Target, a BrnT family toxin from Dyadobacter: MIEFEWDQNNIKHVCDDYPERGNTVFGVESVFYDPDFLVTSKRLIRGELRYYAVGVNSLEMVKAVVYTISGTKVRPISCWPANKQTKRYYYENRKN

Starting nanobody (VHH), numbered sequentially along the chain: EVQLVESGGGLVQAGGSLRLSCVASGITLRNSLSAWYRQPPGNERDWVATILGGATDYADSVKGRFTVSRDNAKNTLYLQMNSLEPEDTATYYCWDSKYDIWGQGTLVTVSS

Backbone model:
């Protein structure tokens, strides 16, 4: 089972600051269990390596996520609905 | 049955390199959170490196020298160890979060 790092800062940013996205802690975590989860890029931001990825949550909605890893814990940074191009990319690569 | 089996350990001189392998059966490592740990003689098991998808993280003591990777076709996790030091001497274990399962370990001995 994947361990996640949540504190007041990332809960606020991921879930509370964008209520229109409908994110919940469990909903965001479920994206990381998608067997077709796909990392699309990585970026170094202020000395922290952040990963951009796409996957489906437990409600079969395609989500884009930003996250980092610390030890054996995953720290979600952002989560939003994938746009049309990102969904297409996800479905095209999942068939391989 | 779910199983992880490490291999590739051995005796190497300081400054040398080794590549460890961890072959999984009964579990798919693709997009699983997996890690390498090591247990130096007479000490506790310490975390070394983690991989999830294309994302990785490392203990400070091994950053820049060790690289974790995965070959999904072979269902195998790797640890490339370069610039080895005597303090890297340990039994190395692979671990996977899906079943919270450990391998049996492979011994790495680094001599001066």
């Amino acid at each position: 089972m994947i361990e996640f790092e949540w504190d007041q800062n990332n809960i606020k940013h991921v879930c509370d600051d964008y209520p229109e996205r409908g994110n919940t802690v469990f909903g965001v975590e479920s994206v990381f269990y998608d067997p077709d989860f796909l990392v699309t890029s990585k970026r170094l931001i202020r000395g922290e390596l952040r990963y951009y990825a796409v996957g489906v949550n437990s409600l079969e909605m395609v989500k884009a996520v930003v996250y980092t890893i610390s030890g054996t814990k995953v720290r979600p940074i952002s989560c939003w609905p994938a746009n049309k191009q990102t969904k297409r990319y996800y479905y095209e690569n999942r068939k391989n | 049955e779910v199983q992880l089996v490490e291999s590739g350990g051995g005796l190497v001189q300081a400054g040398g390199s080794l590549r460890l392998s961890c072959v999984a059966s009964g579990i798919t490592l693709r997009n699983s959170l997996s890690a390498w740990y090591r247990q130096p003689p007479g000490n506790e098991r310490d975390w070394v490196a983690t991989i999830l998808g294309g994302a990785t993280d490392y203990a400070d003591s091994v950053k820049g020298r060790f690289t974790v990777s995965r070959d999904n076709a072979k269902n195998t996790l790797y640890l490339q160890m370069n610039s080895l030091e005597p303090e890297d001497t340990a039994t190395y274990y692979c671990w996977d979060s899906k079943y919270d399962i450990w391998g049996q370990g492979t011994l790495v001995t680094v001599s001066s």

All structures and binding outcomes below were computed rather than measured.

## Step 1

N31R/T56K/S97I was predicted to bind far worse than the starting nanobody, which remained the baseline. Binder Asn31 had hydrogen-bonded to the backbone of target Pro35 and Phe37, while the backbones of binder Thr56 and Ser97 bonded to target Tyr51 and Met1, respectively. The variant could not be placed reliably, so its contacts were unknown.

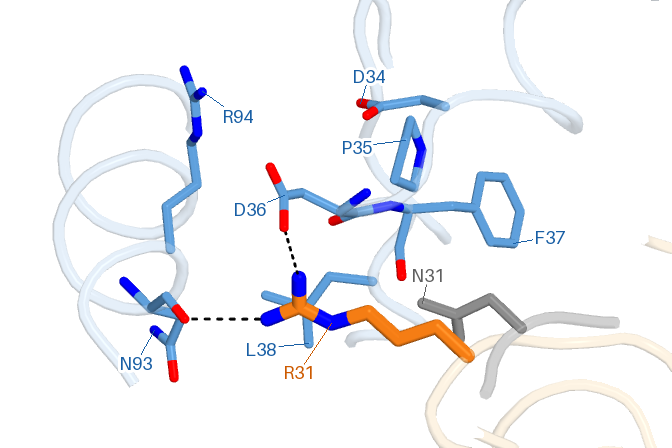
N31R near target Pro35, Asp36 and Phe37, with the old side chain gray, the new one orange and target residues blue. Throughout, dashed lines are the polar contacts of just the one model drawn; a bond that most other predictions lack is treated as absent in the text.

## Step 2

L52I/T56L reduced predicted binding. Binder Leu52 had rested against target Ile69, and Thr56 had bonded through its backbone. Altered branching may have disturbed this stretch of CDR2, although no dependable pose emerged to show it.

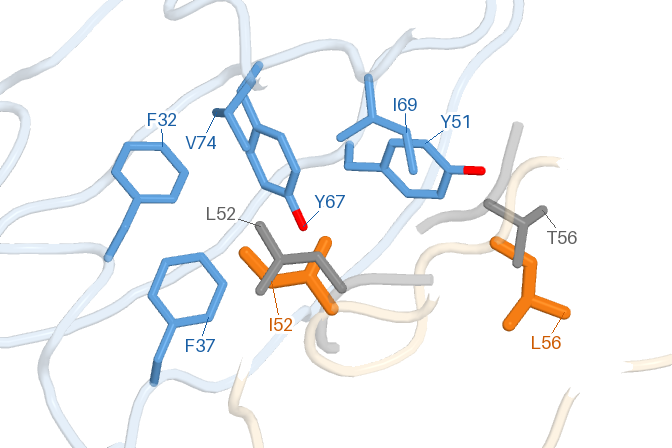
L52I/T56L near target Tyr51, Tyr67 and Ile69.

## Step 3

G53L/G54K/D57E was expected to reduce affinity. Both binder glycines had grazed target Val39, while binder Asp57 lay against target Ile69 and hydrogen-bonded to the Gly71 backbone. The new pose was uncertain, but three larger residues may have crowded CDR2.

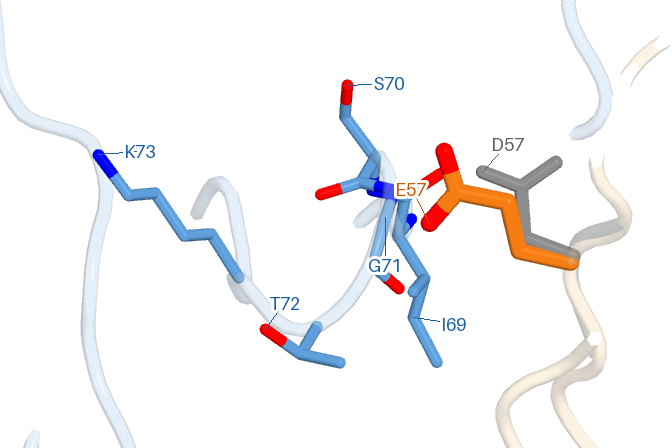
D57E overlaid on the baseline pose, near target Ile69 and Gly71.

## Step 4

With T50K/L52V, predicted binding was greatly reduced. Binder Thr50 and Leu52 had both contacted target Ile69, and Thr50 also hydrogen-bonded to the target Gly71 backbone. A long, charged lysine would probably struggle to reproduce that close bond, though the variant's geometry was unresolved.

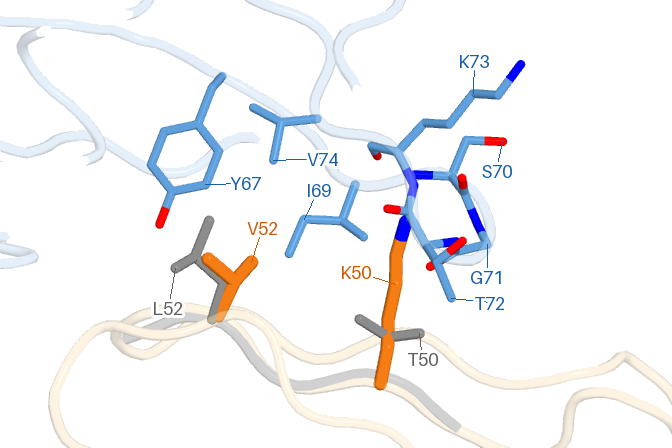
T50K/L52V overlaid on the baseline pose, near target Ile69 and Gly71.

## Step 5

G54L/D57N was predicted to bind worse and gave no reliable pose. Asparagine kept the size of binder Asp57, beside target Ile69, but removed its charge, while leucine added bulk near target Val39. Their effects could not be separated.

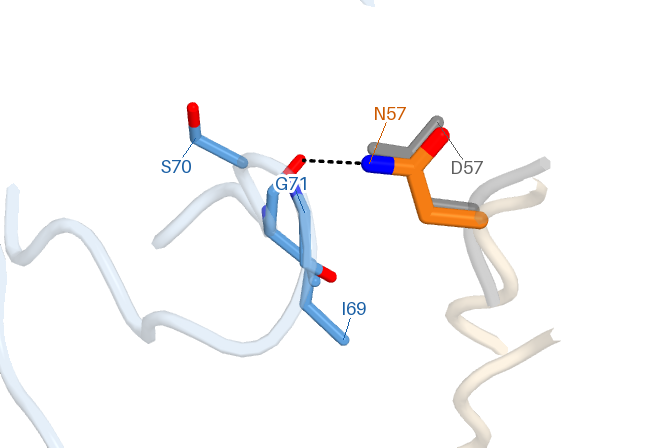
D57N beside target Ile69, Ser70 and Gly71.

## Step 6

G54S/D57T greatly improved predicted binding and became the baseline. Binder Ser54 only brushed target Val39. Binder Thr57 still met target Ile69 but lacked the bond to Gly71, and binder Ala55 lost its Ile69 contact. An uncharged threonine may have suited that hydrophobic neighbor better than aspartate, but the contacts did not explain so large a gain, and neither mutation was tested alone.

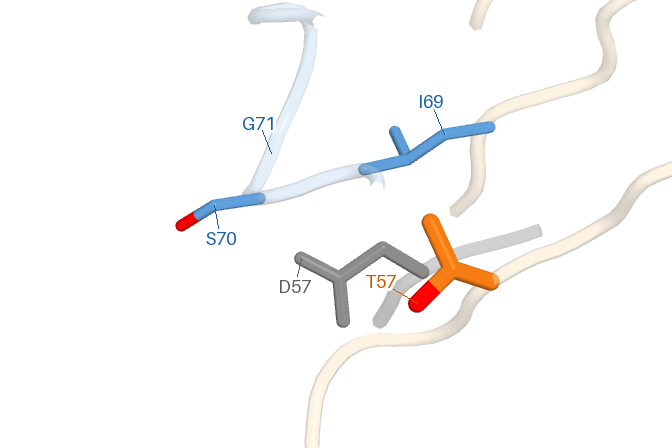
D57T beside target Ile69, Ser70 and Gly71.

## Step 7

R30V/L33F/T50Q was predicted to bind far worse than the new baseline. There, binder Arg30 formed a salt bridge with target Asp36 and bonded to the Pro35 backbone, while binder Leu33 sat against target Ile2 and Thr72. The variant's placement was unclear, but valine could not supply that salt bridge, and the other replacements may have been too large.

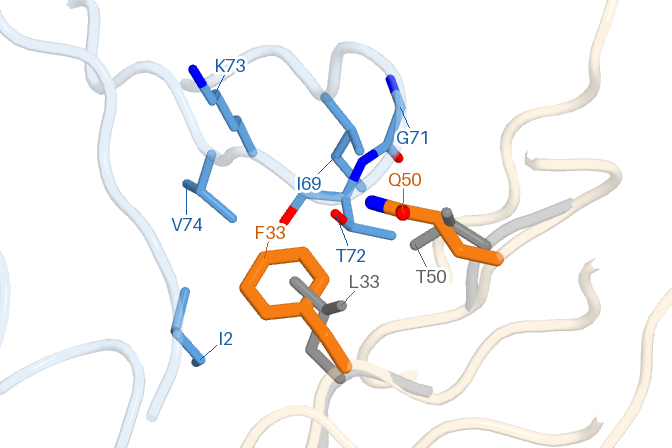
L33F/T50Q superimposed on the baseline pose, near target Ile2, Gly71 and Thr72.

## Step 8

L33V/T50N/S54D was expected to reduce affinity sharply, and no trustworthy complex was obtained. A shorter binder residue 33 may have failed to reach target Ile2, and binder Asn50 may not have reproduced threonine's fit against target Ile69 and Gly71.

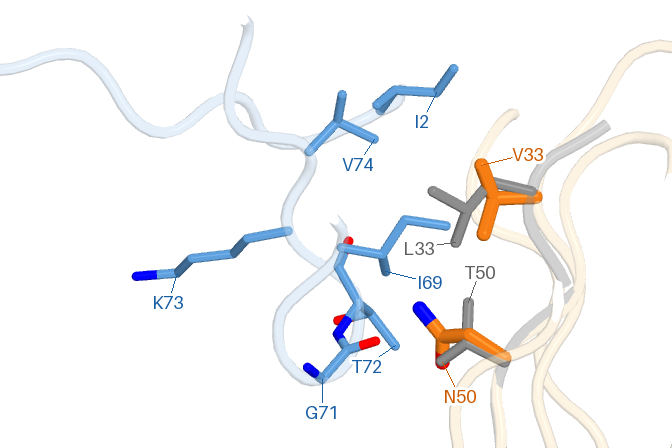
L33V/T50N superimposed on the baseline pose, near target Ile2, Ile69 and Gly71.

## Step 9

For N31H/S97Y/Y99G, predicted binding fell steeply. Binder Asn31 and Ser97 had contacted target Pro35 and Ile2, respectively, whereas binder Tyr99 had no consistent partner. Rings may have crowded those sites, or glycine loosened CDR3, but the pose was too uncertain to tell.

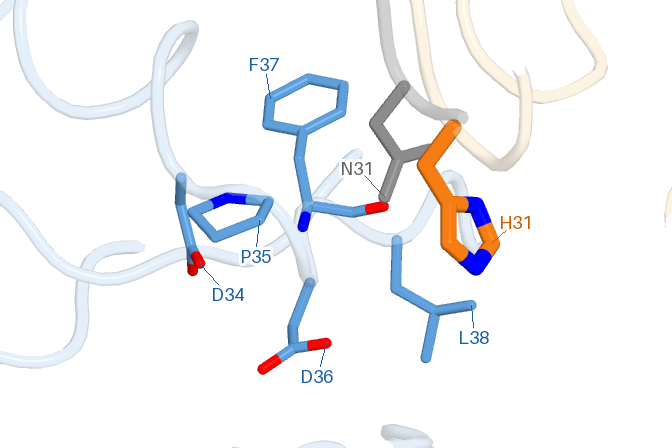
N31H near target Pro35, Asp36 and Phe37.

## Step 10

R30M/N31A/S97T greatly reduced predicted binding and left the pose undetermined. It removed the binder's polar side chains facing the target Pro35–Phe37 loop, including the partner of Asp36. It also added a branch beside target Met1 and Ile2, and either change could have contributed.

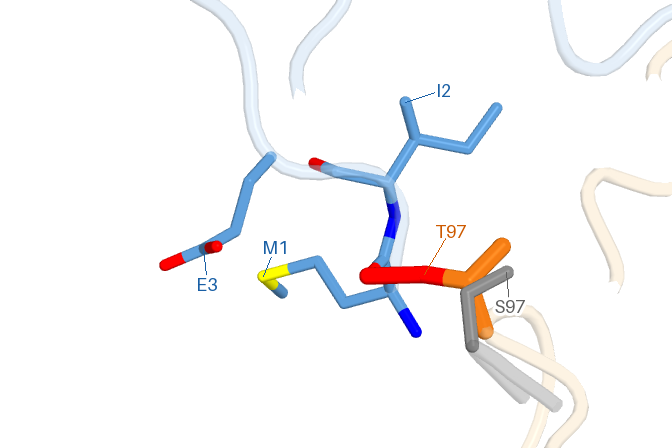
S97T beside target Met1, Ile2 and Glu3.

## Step 11

L33P/T57F was predicted to bind much worse, with no credible placement. Proline may have distorted the binder backbone while sacrificing leucine's contacts with target Ile2 and Thr72. Phenylalanine may have been too bulky beside target Ile69.

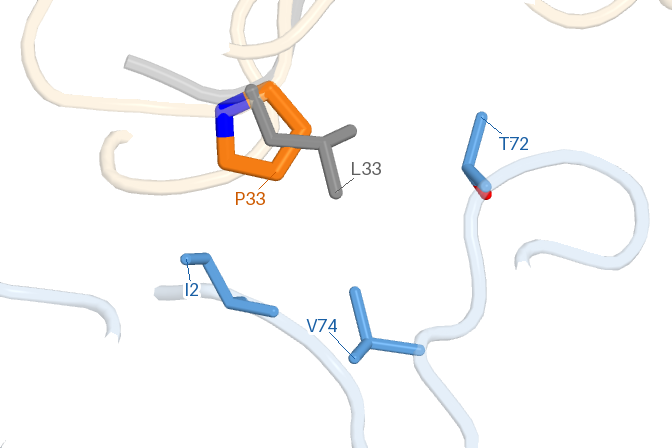
L33P laid onto the baseline pose, near target Ile2, Thr72 and Val74.

## Step 12

L33S/S54R/T57I was expected to lower affinity greatly. The new contacts could not be established, but a small, polar serine seemed a poor substitute for binder Leu33 against hydrophobic target Ile2. The enlarged CDR2 residues may also have mattered.

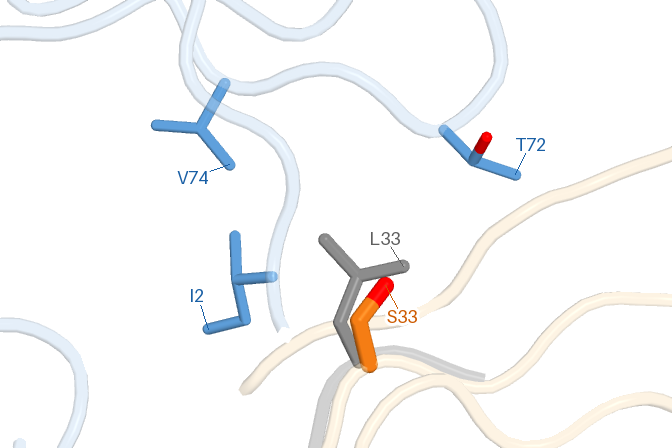
L33S laid onto the baseline pose, near target Ile2, Thr72 and Val74.

## Step 13

T50E/A55V/S97V strongly reduced predicted binding and yielded no settled pose. Glutamate put a charge where binder Thr50 had met target Ile69 and Gly71. The valines added branching beside target Tyr51 and Met1, where space may have been limited.

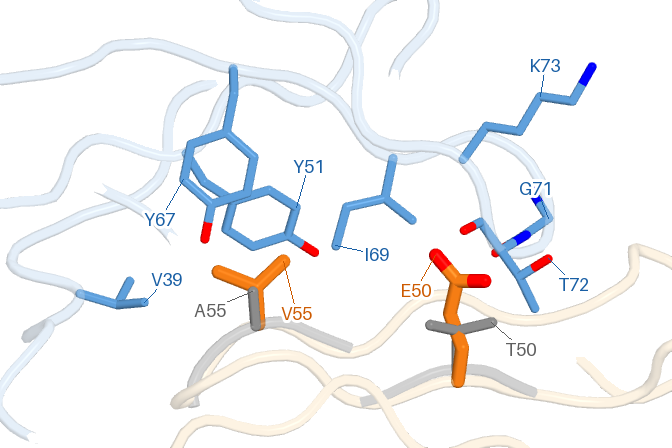
T50E/A55V overlaid on the baseline pose, near target Tyr51, Ile69 and Gly71.

## Step 14

A55S/K98V was predicted to bind better and was carried forward. Binder Ser55 kept the contact with target Tyr51 and added a hydrogen bond to Tyr67. Binder Val98 lay against target Tyr33, whereas lysine had only skimmed target Met1. Elsewhere, binder Leu52 gained packing with target Phe32 and Phe37, and binder Arg30 with target Pro35, while binder Thr50 lost contact with target Ile69. The new bond and the added packing may both have helped.

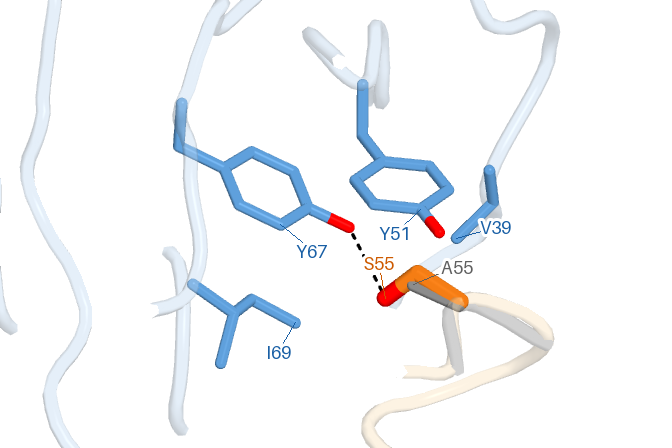
A55S near target Tyr51, Tyr67 and Ile69.

## Step 15

With G53A/S97A/D100N, predicted binding dropped far below the updated baseline. Binder Gly53 and Asp100 had made only glancing contacts, but binder Ser97 had touched target Ile2 and shared a backbone hydrogen bond with Met1. Alanine could in principle keep that bond, and without a reliable pose the contacts did not explain the loss.

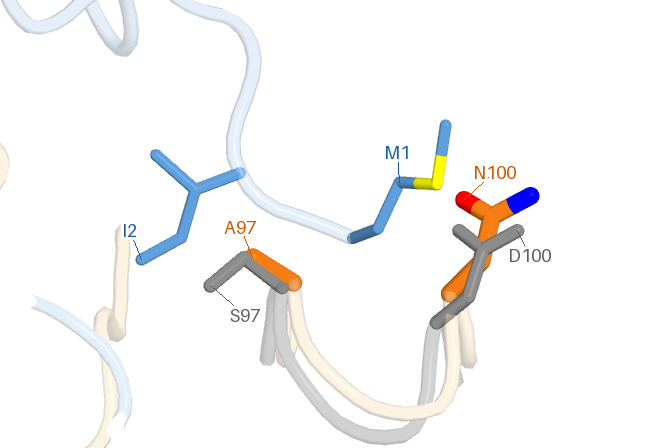
S97A/D100N overlaid on the baseline pose, beside target Met1 and Ile2.

## Step 16

N31Q/S54M was expected to reduce affinity greatly. Binder Gln31 rested on target Pro35 but lost asparagine's hydrogen bond to its backbone, while binder Met54, like serine, scarcely reached target Val39. The extra methylene at position 31 may have misplaced the amide, although a cost from methionine could not be excluded.

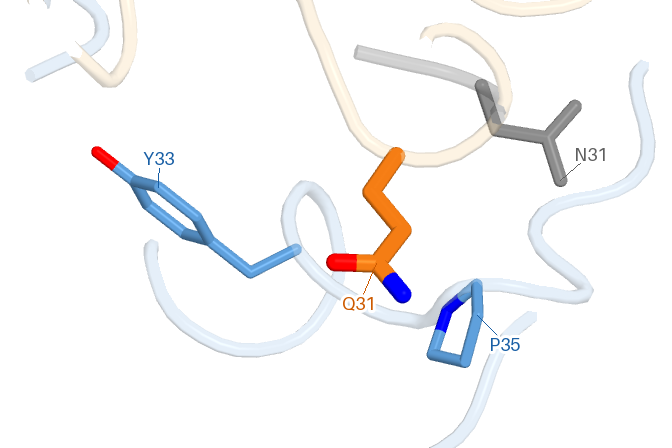
N31Q near target Tyr33 and Pro35, with the old binder laid onto the new pose.

## Step 17

L52V/S55T/S97D was predicted to bind far worse and could not be positioned with confidence. Binder Leu52 had covered a hydrophobic patch of target Phe32, Phe37, Tyr67 and Ile69, which valine may have been too short to span. The other mutations added a methyl beside target Tyr67 and a charge beside target Ile2.

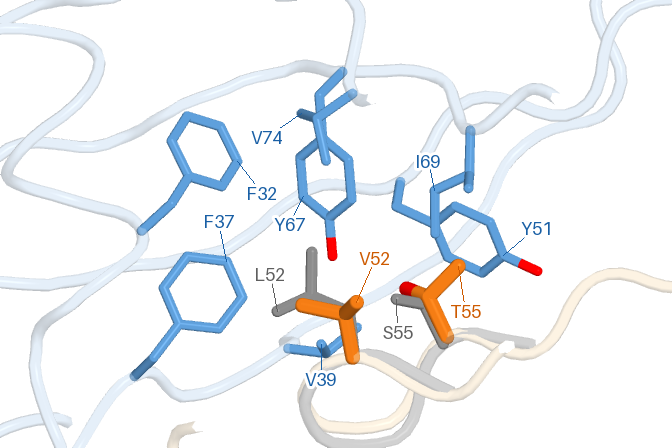
L52V/S55T superimposed on the baseline pose, near target Phe32, Phe37, Tyr51 and Tyr67.

## Step 18

G53A/T57A/D100N was expected to enhance affinity and became the baseline. Binder Ala53 gained packing against target Phe37, binder Ala57 retained contact with target Ile69, and binder Asn100 had no steady partner. Binder Thr50 regained target Ile69, while binder Leu52 lost target Phe32 and Ile69, and binder Arg30 lost its packing with target Pro35.

The methyl against target Phe37 was a plausible contributor. G53A/D100N had also appeared in step 15, suggesting that S97A was harmful there, that T57A helped here, or both.

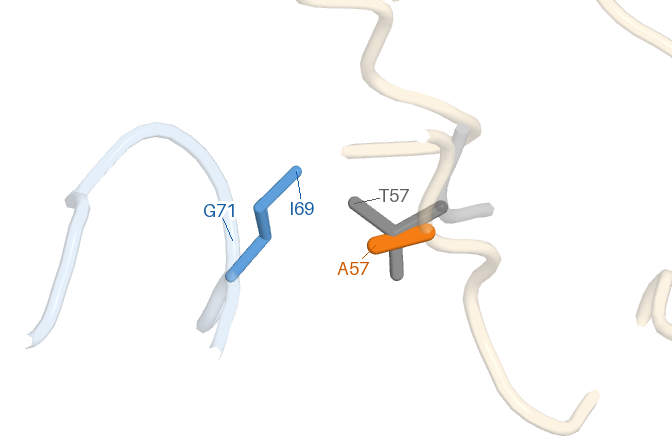
T57A beside target Ile69 and Gly71.

## Step 19

S55A/V98R reduced predicted binding and was not kept. Binder Ala55 still lay against target Tyr51 and Tyr67 but lost the hydrogen bond to Tyr67. Binder Arg98 only grazed target Met1, with which Val98 had by then formed a backbone hydrogen bond. Either loss could have accounted for the decline.

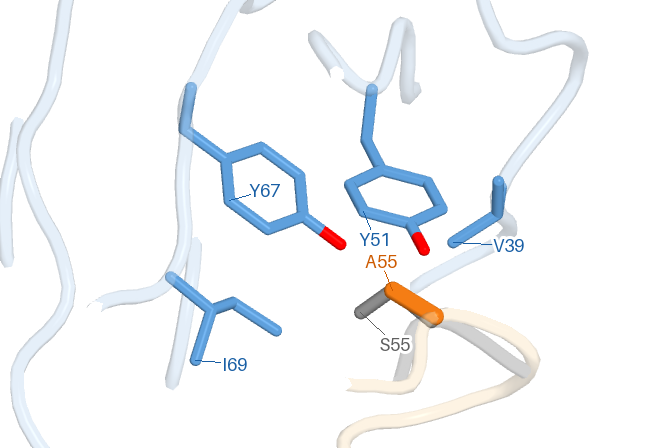
S55A near target Tyr51 and Tyr67.

## Resulting design

The best design, from step 18, carried G53A/G54S/A55S/D57A/K98V/D100N and was predicted to bind far better than the start.

Its sequence: EVQLVESGGGLVQAGGSLRLSCVASGITLRNSLSAWYRQPPGNERDWVATILASSTAYADSVKGRFTVSRDNAKNTLYLQMNSLEPEDTATYYCWDSVYNIWGQGTLVTVSS

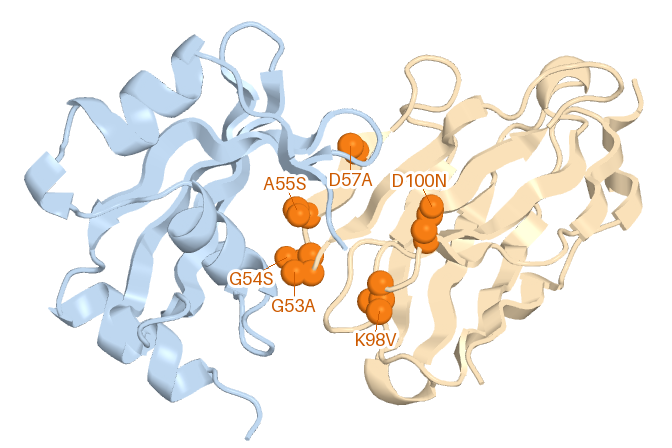
The final complex, with the target pale blue, the binder pale orange and side chains differing from the start as orange spheres.

The predictions favored small CDR2 side chains against the target's aromatic and aliphatic surface: binder Ala53 on target Phe37, binder Ala57 on target Ile69, and binder Ser55 against target Tyr51 with a hydrogen bond to Tyr67. In CDR3, they favored Ser97 and Val98, whose backbones bonded to target Met1.

They also favored keeping positively charged binder Arg30 opposite target Asp36, aliphatic binder Leu33 against target Ile2 and Thr72, and compact, polar binder Thr50 at target Ile69 and Gly71. Binder Tyr37, Trp47 and Trp95 provided aromatic packing around target Gly71 and Thr72 and were never varied.

Every variant that replaced binder Arg30, Asn31, Leu33, Thr50, Leu52, Thr56 or Ser97, or put a bulky residue at 54 or 57, was predicted to bind worse. These were the changes to avoid, with the caveat that each was tested only alongside other mutations.